# Tuning a nanobody against an HxlR-type helix-turn-helix protein

The target is an HTH hxlR-type domain-containing protein from Bacteroidota, possibly a single domain of it.

Target sequence: MATRKSDTVSKQTILALRDAIELLSGKWKFCILNHLRTNGVMRFKDLQEHAKGISPKVLSKELQELEDNLLITRTVNSTKPITVSYSLTEHALESYPVLESLIEFGQKHRDKIKDK

Starting nanobody: QVQLVESGGGLVQVGGSLRLSCVVSGSVDKLLLLGWYRQAPGKRREMVADILRSGYAFYAGSVKGRFTISRDNAKKTSYLQMNNVKPEDTGVYYCRLLNKPVYWGQGTQVTVSS

Predicted complex (target, then binder):
Amino acid sequence: MATRKSDTVSKQTILALRDAIELLSGKWKFCILNHLRTNGVMRFKDLQEHAKGISPKVLSKELQELEDNLLITRTVNSTKPITVSYSLTEHALESYPVLESLIEFGQKHRDKIKDK
Amino acid sequence: QVQLVESGGGLVQVGGSLRLSCVVSGSVDKLLLLGWYRQAPGKRREMVADILRSGYAFYAGSVKGRFTISRDNAKKTSYLQMNNVKPEDTGVYYCRLLNKPVYWGQGTQVTVSS
């Protein structure tokens, strides 16, 4: 009875792919992350204005998920009134090569479909 | 205090090359995303290139294949190698650090003469 490395690696590879897809999927996560990359630190209302059409409830849910997955940091500021700001983590920045590749393929796909 | 100091700007002939440098100093624990942005007179500042701590680089379409960004994490320095420059590359080049707040350098002028 011997455990083969190829079997173990294949299972771990499939789980890693599924985790990445789940983490990066959805209508709003890429939009939010990209605005934070461009603007640095942003408040809730700033994100809502940039992510046109998002409700406060959906934005709050998306931000909570991003925070839980260590993609953003939430900061409570000592302003009057108190404000909350969001910023990227290094973990989020490491996902950008993946996002750029997805965009590139999506653009090629759109071009291919338009030509048919 | 975090400071970004650009150097290497100047006059360059069309088709020539120029290398920009940006040294980051001050109390910052990690240099997460380093980049170069540029601004021509009367235009908005635009991204030219970004580079992650890992060395993975991103480029604007207008400079892809001609410009190369690199970084030396030990020296807290980023470099922009500009090859085969065009008149439209003329502008003020700003070093950018994304590290919770965004930090900007003072800019260095690059002028491409025909």

The nanobody binds a modelled site spanning two helical stretches of the target, one bearing Arg37 and Thr38, the other Glu90, Leu93, Tyr96, Pro97 and Glu100, along with Ser87 on a strand. CDR1 and CDR2 mostly face the second stretch, while CDR3 reaches the first. Residues are numbered sequentially along each chain, not by an antibody scheme, and every change is made in the nanobody.

All structures and outcomes here are computed predictions, and none has been checked by experiment.

## Trial 1: L52P

Leu52 in CDR2 rests against the target's Leu93 and Pro97. With proline, the design scores level with the starting sequence, which remains the current lead. Proline only grazes Leu93. The nanobody's Lys30 loses its salt bridge to target Glu90 while its Lys64 gains one to target Glu100, so losses and gains may cancel.

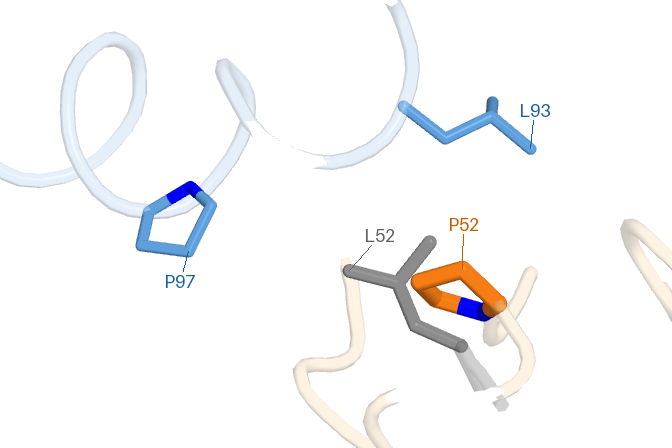
L52P near target Leu93 and Pro97, with the old side chain gray, the new one orange and target residues blue. In every panel, a dashed line is a polar contact in that particular model; only those that persist from model to model count as bonds in the text.

## Trial 2: L98I

Leu98 in CDR3 lies against the target's Arg37. Isoleucine comes out behind in the prediction and is dropped. No reliable binding pose emerges. The two residues are isomers, so isoleucine's branch close to the backbone may be a poor fit.

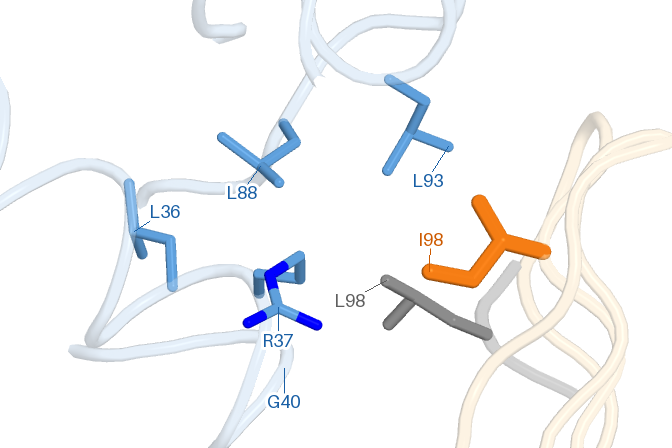
L98I beside target Leu36, Arg37 and Leu93.

## Trial 3: L98W

The same leucine, still against target Arg37, becomes tryptophan. This variant scores below the current lead and is discarded. Its placement is also uncertain, suggesting that hydrophobicity without leucine's size and shape is not enough.

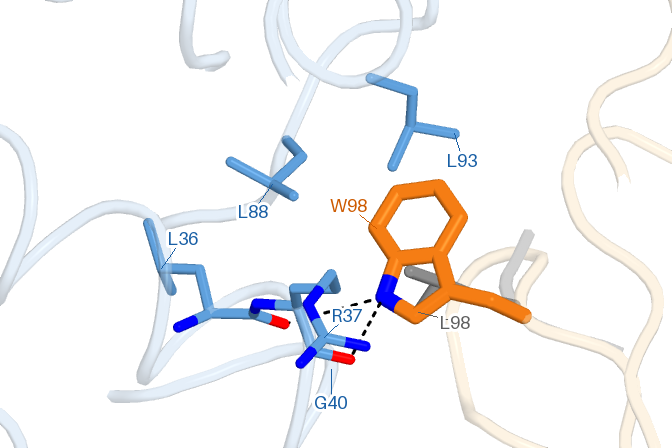
L98W with target Arg37, Gly40 and Leu88.

## Trial 4: F58P

Phe58 in CDR2 contacts the target's Tyr96 and Glu100. Proline scores far above it, and this design becomes the current lead. Pro58 keeps both partners. The nanobody's Leu33 and Asp50 now also meet Tyr96, Asp50 with a hydrogen bond, although Leu52 leaves Pro97. Removing the bulky ring probably lets the tyrosine settle closer to the nanobody.

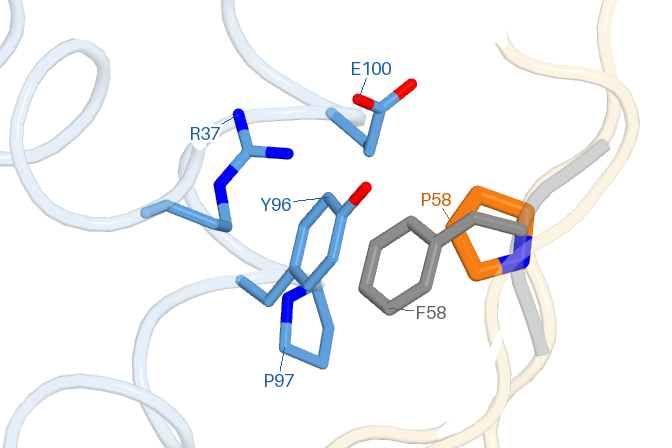
F58P near target Tyr96, Pro97 and Glu100.

## Trial 5: V102S

Val102 in CDR3 touches the target's Asn39. Serine falls far behind in the prediction, so valine stays. The model cannot place the variant convincingly, perhaps because a small polar side chain supplies too little packing surface.

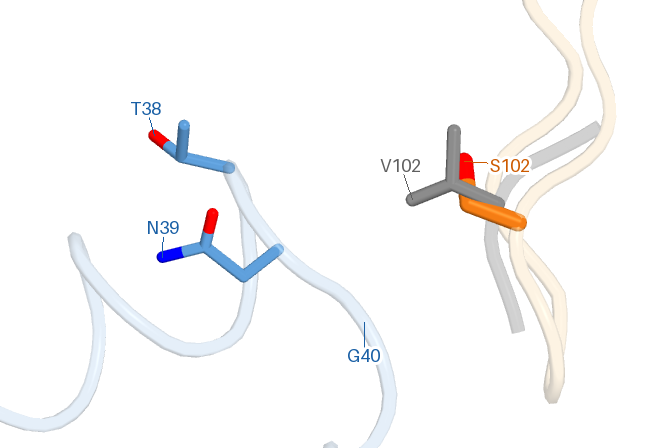
V102S overlaid on the earlier pose, with target Thr38, Asn39 and Gly40.

## Trial 6: D50R

Asp50 in CDR2 forms a salt bridge with target Arg37, and both packs against and hydrogen-bonds to target Tyr96. Arginine scores far below the current lead and is rejected. No dependable pose results. A long, positive side chain would plausibly repel Arg37 and disrupt the bond to the tyrosine.

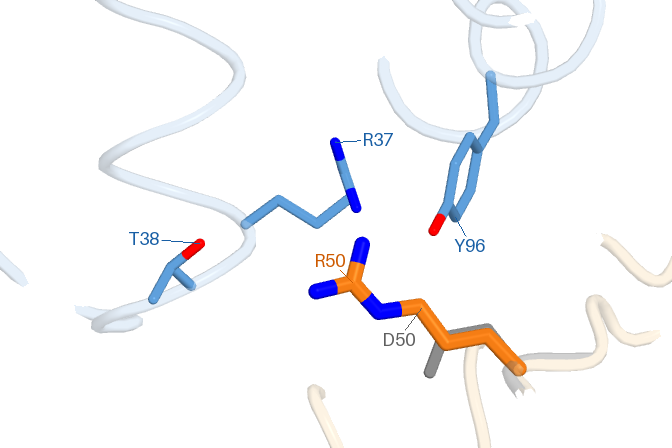
D50R overlaid on the earlier pose, with target Arg37 and Tyr96.

## Trial 7: L52M

Leu52 now sits against the target's Leu93 and Tyr96. Methionine comes out behind, and leucine is retained. Met52 contacts Tyr96 and Pro97 but leaves Leu93, and the nanobody's Tyr56 loses Tyr96. Since the compact proline was tolerated earlier, the longer chain may be disturbing its neighbors.

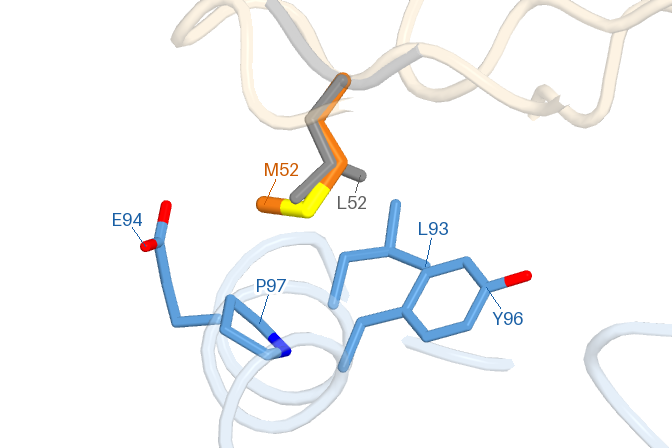
L52M among target Leu93, Tyr96 and Pro97.

## Trial 8: L32R

Leu32 in CDR1 covers the target's Glu90 and Leu93. With arginine, the design scores far below the current lead and is set aside. Yet Arg32 forms a salt bridge with Glu90, hydrogen-bonds to the backbone of Leu88 and Thr89, and still touches Leu93. These contacts do not explain the loss, though shielding a charge from water may cost more than they return.

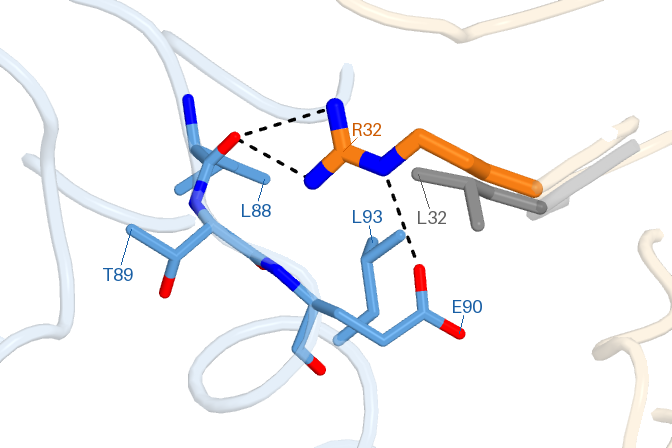
L32R with target Leu88, Thr89, Glu90 and Leu93.

## Trial 9: L98I

Isoleucine again replaces Leu98 beside target Arg37, now in the design carrying Pro58. It comes out far behind in the prediction, and leucine stays. The pose is once more unresolved, supporting the idea that shape matters here.

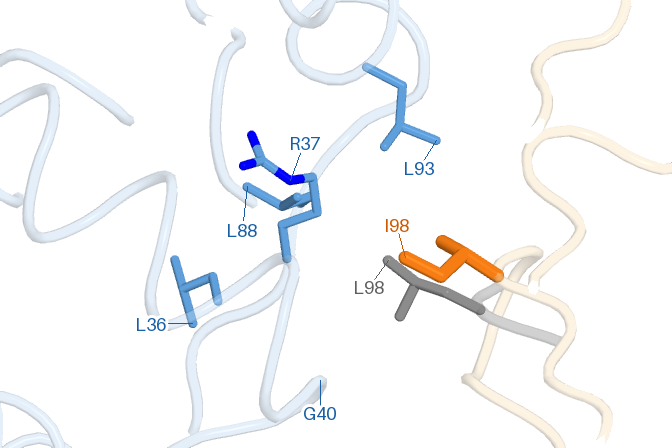
L98I near target Arg37, Leu88 and Leu93.

## Trial 10: L32W

Leu32, lying over target Glu90 and Leu93, changes to tryptophan. The variant scores above the current lead and replaces it. Trp32 keeps both contacts and extends to the target's Thr89. Its broad, uncharged ring likely covers more of this patch without the cost of burying a charge.

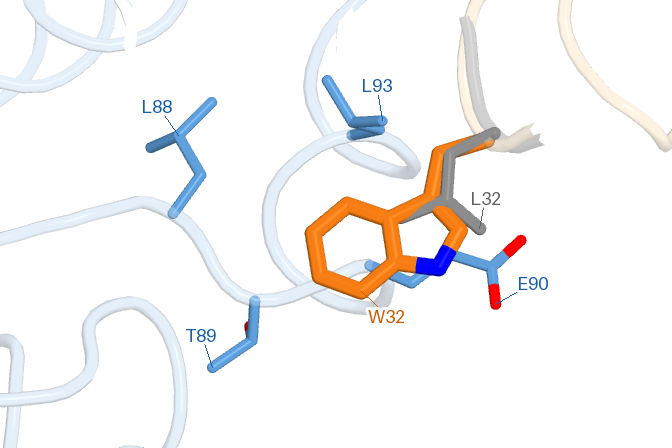
L32W beside target Thr89, Glu90 and Leu93.

## Trial 11: Y56R

Tyr56 in CDR2 leans on the target's Tyr96 and Pro97. Arginine scores about the same and is not adopted. It keeps only Pro97, but the nanobody's Leu52 picks up target Glu94 and Pro97, and its Tyr59 gains a backbone hydrogen bond to target Glu100. These additions may offset the lost aromatic contact.

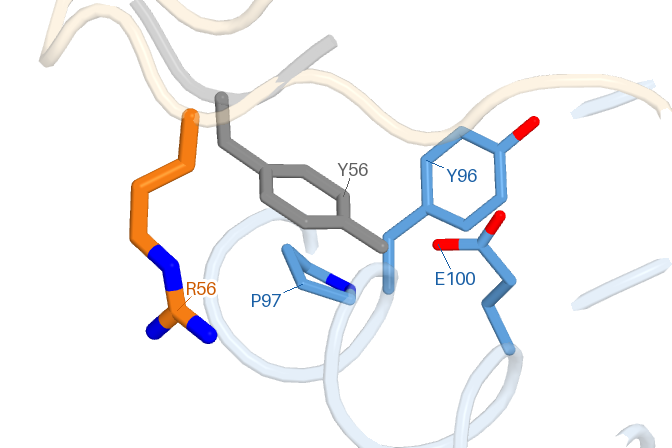
Y56R near target Tyr96, Pro97 and Glu100.

## Trial 12: D50E

Asp50, packed against and hydrogen-bonded to target Tyr96, becomes glutamate. The design drops far behind in the prediction, so aspartate remains. No trustworthy pose is found. The charge is unchanged, so the extra methylene may be hard to accommodate in this particular design.

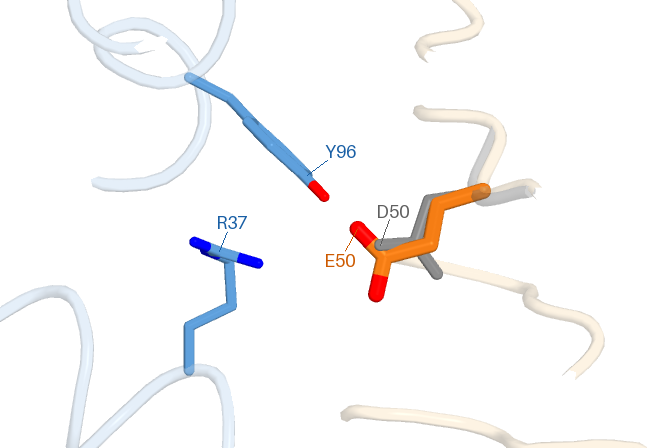
D50E overlaid on the earlier pose, with target Arg37 and Tyr96.

## Trial 13: Y56W and P101I

Tyr56 contacts the target's Tyr96 and Pro97, while Pro101 in CDR3 just brushes target Val41. With tryptophan and isoleucine in their places, the design comes out ahead and becomes the current lead. Trp56 adds Glu100 to its partners, Ile101 packs against Val41, and the nanobody's Leu52 regains Pro97. Both larger side chains plausibly improve coverage, but neither can be credited alone.

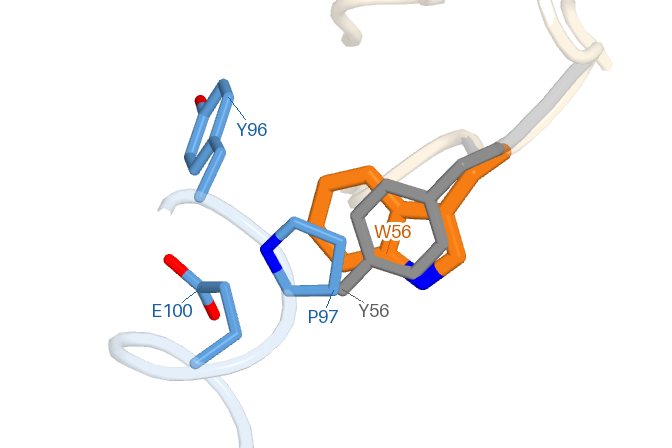
Y56W beside target Tyr96, Pro97 and Glu100.

## Trial 14: I101V

Ile101, against target Val41, is shortened to valine. The two designs score alike, and isoleucine is kept. Valine still reaches Val41, so the extra carbon appears dispensable.

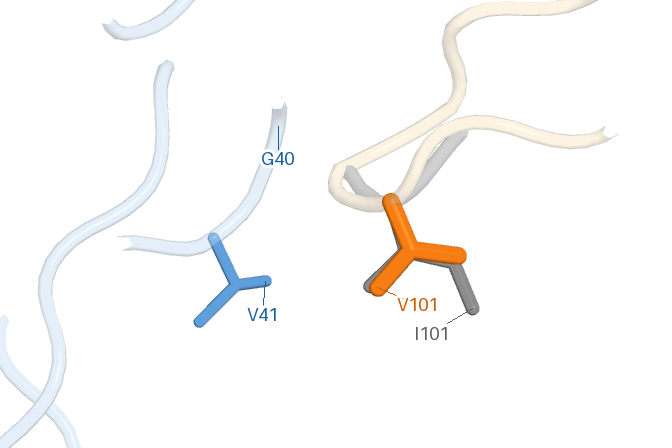
I101V near target Gly40 and Val41.

## Trial 15: D50E

Glutamate again replaces Asp50, the partner of target Tyr96, now with Trp56 and Ile101 present. It scores level with the current lead, which keeps aspartate. Glu50 preserves both the hydrogen bond and the packing. The contrast with trial 12 suggests that tolerance depends on the surrounding design, though the contacts do not show why.

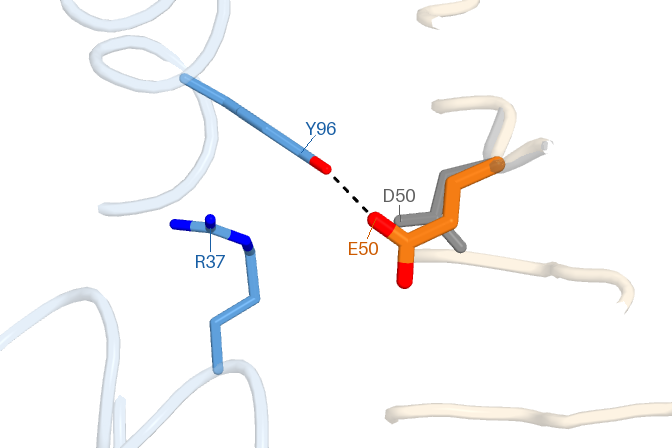
D50E with target Arg37 and Tyr96.

## Trial 16: R96E

The nanobody's Arg96 in CDR3 hydrogen-bonds to the backbone of target Arg37 and Thr38 and lies against Thr38. Glutamate scores far below it and is rejected. The complex has no convincing pose. Arginine can donate hydrogen bonds to backbone carbonyls, whereas a carboxylate cannot, which probably accounts for the loss.

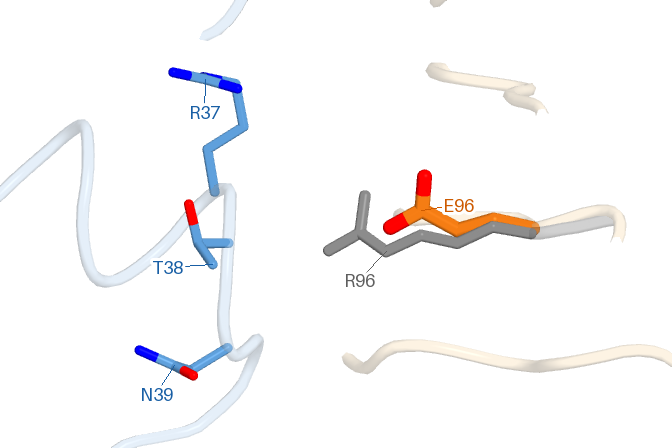
R96E overlaid on the earlier pose, with target Arg37, Thr38 and Asn39.

## Trial 17: K100Q

The nanobody's Lys100 in CDR3 rests on target Ser87. Glutamine comes out even in the prediction and is not carried forward. The Ser87 contact gives way to a hydrogen bond between the backbones of Gln100 and target Val41, so the positive charge seems unnecessary.

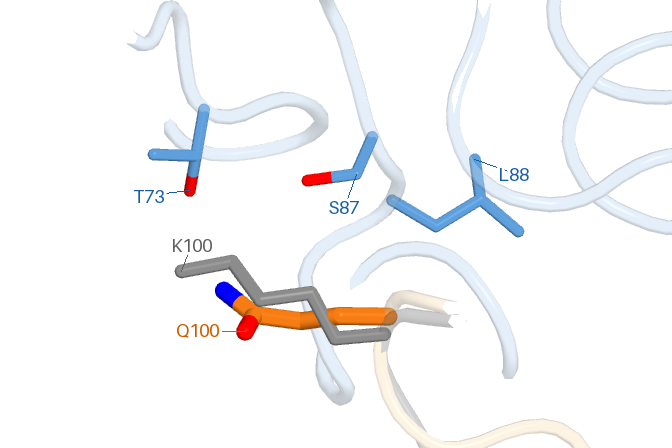
K100Q near target Thr73, Ser87 and Leu88.

## Trial 18: W32F and L33S

In CDR1, Trp32 covers target Thr89, Glu90 and Leu93, and Leu33 meets target Arg37, Leu93 and Tyr96. Changing them to phenylalanine and serine puts the design far behind, and both changes are dropped. The model finds no reliable placement. Shrinking both probably strips hydrophobic cover from Leu93, but their separate effects are unknown.

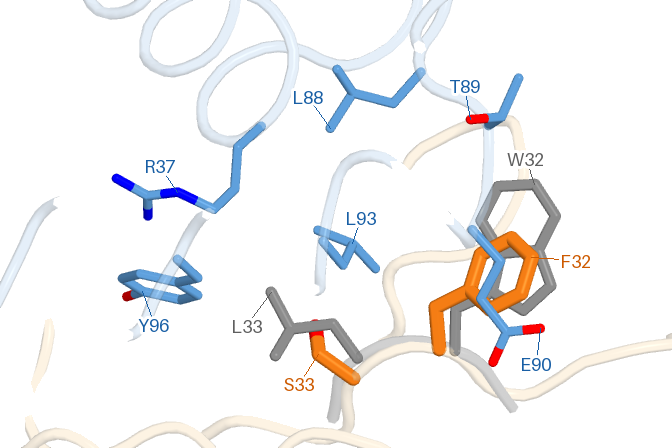
W32F and L33S overlaid on the earlier pose, with target Arg37, Glu90, Leu93 and Tyr96.

## Trial 19: R53N

Arg53 in CDR2 forms a salt bridge with target Glu90. Asparagine scores about the same, leaving the current lead unchanged. Asn53 has no persistent target contact, but the nanobody's Lys30 now pairs with Glu90 and may compensate.

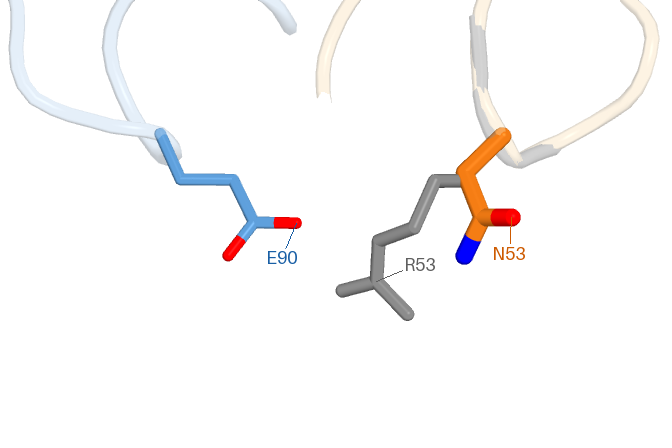
R53N near target Glu90.

## What this target wants from a binder

The best design comes from trial 13 and carries L32W, Y56W, F58P and P101I. It scores far above the start, with a confidently predicted interface.

Final nanobody: QVQLVESGGGLVQVGGSLRLSCVVSGSVDKLWLLGWYRQAPGKRREMVADILRSGWAPYAGSVKGRFTISRDNAKKTSYLQMNNVKPEDTGVYYCRLLNKIVYWGQGTQVTVSS

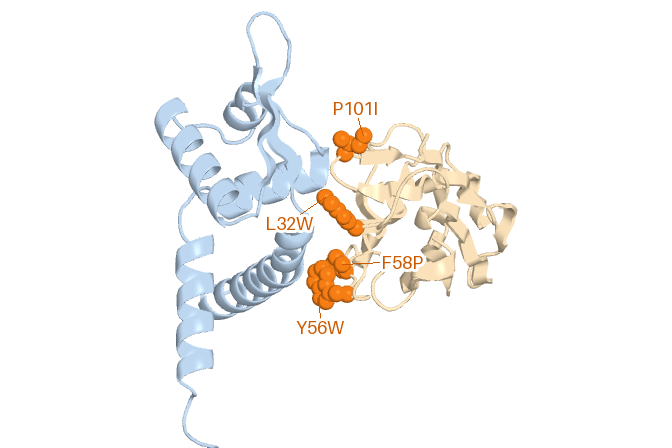
The final complex, with the target pale blue, the nanobody pale orange and side chains that differ from the start as orange spheres.

The predictions favor close, largely nonpolar coverage of the target's Leu93, Tyr96 and Pro97. On the nanobody, that means tryptophan at 32, leucines at 33 and 52, and a compact proline at 58. Tryptophan at 56 is favored together with isoleucine at 101, where valine serves equally well against target Val41.

Around the target's Arg37 to Asn39, the predictions favor the nanobody's Arg96 as a hydrogen-bond donor, leucine's particular shape at 98, and valine at 102. Position 50 suits an acidic side chain that can bond to target Tyr96, with aspartate more dependable than glutamate. The nanobody's Arg53 and Lys100 each appear replaceable.

The changes to avoid, by these predictions, are arginine at 32 or 50, methionine at 52, glutamate at 96, isoleucine or tryptophan at 98, serine at 102, and shrinking 32 and 33 together.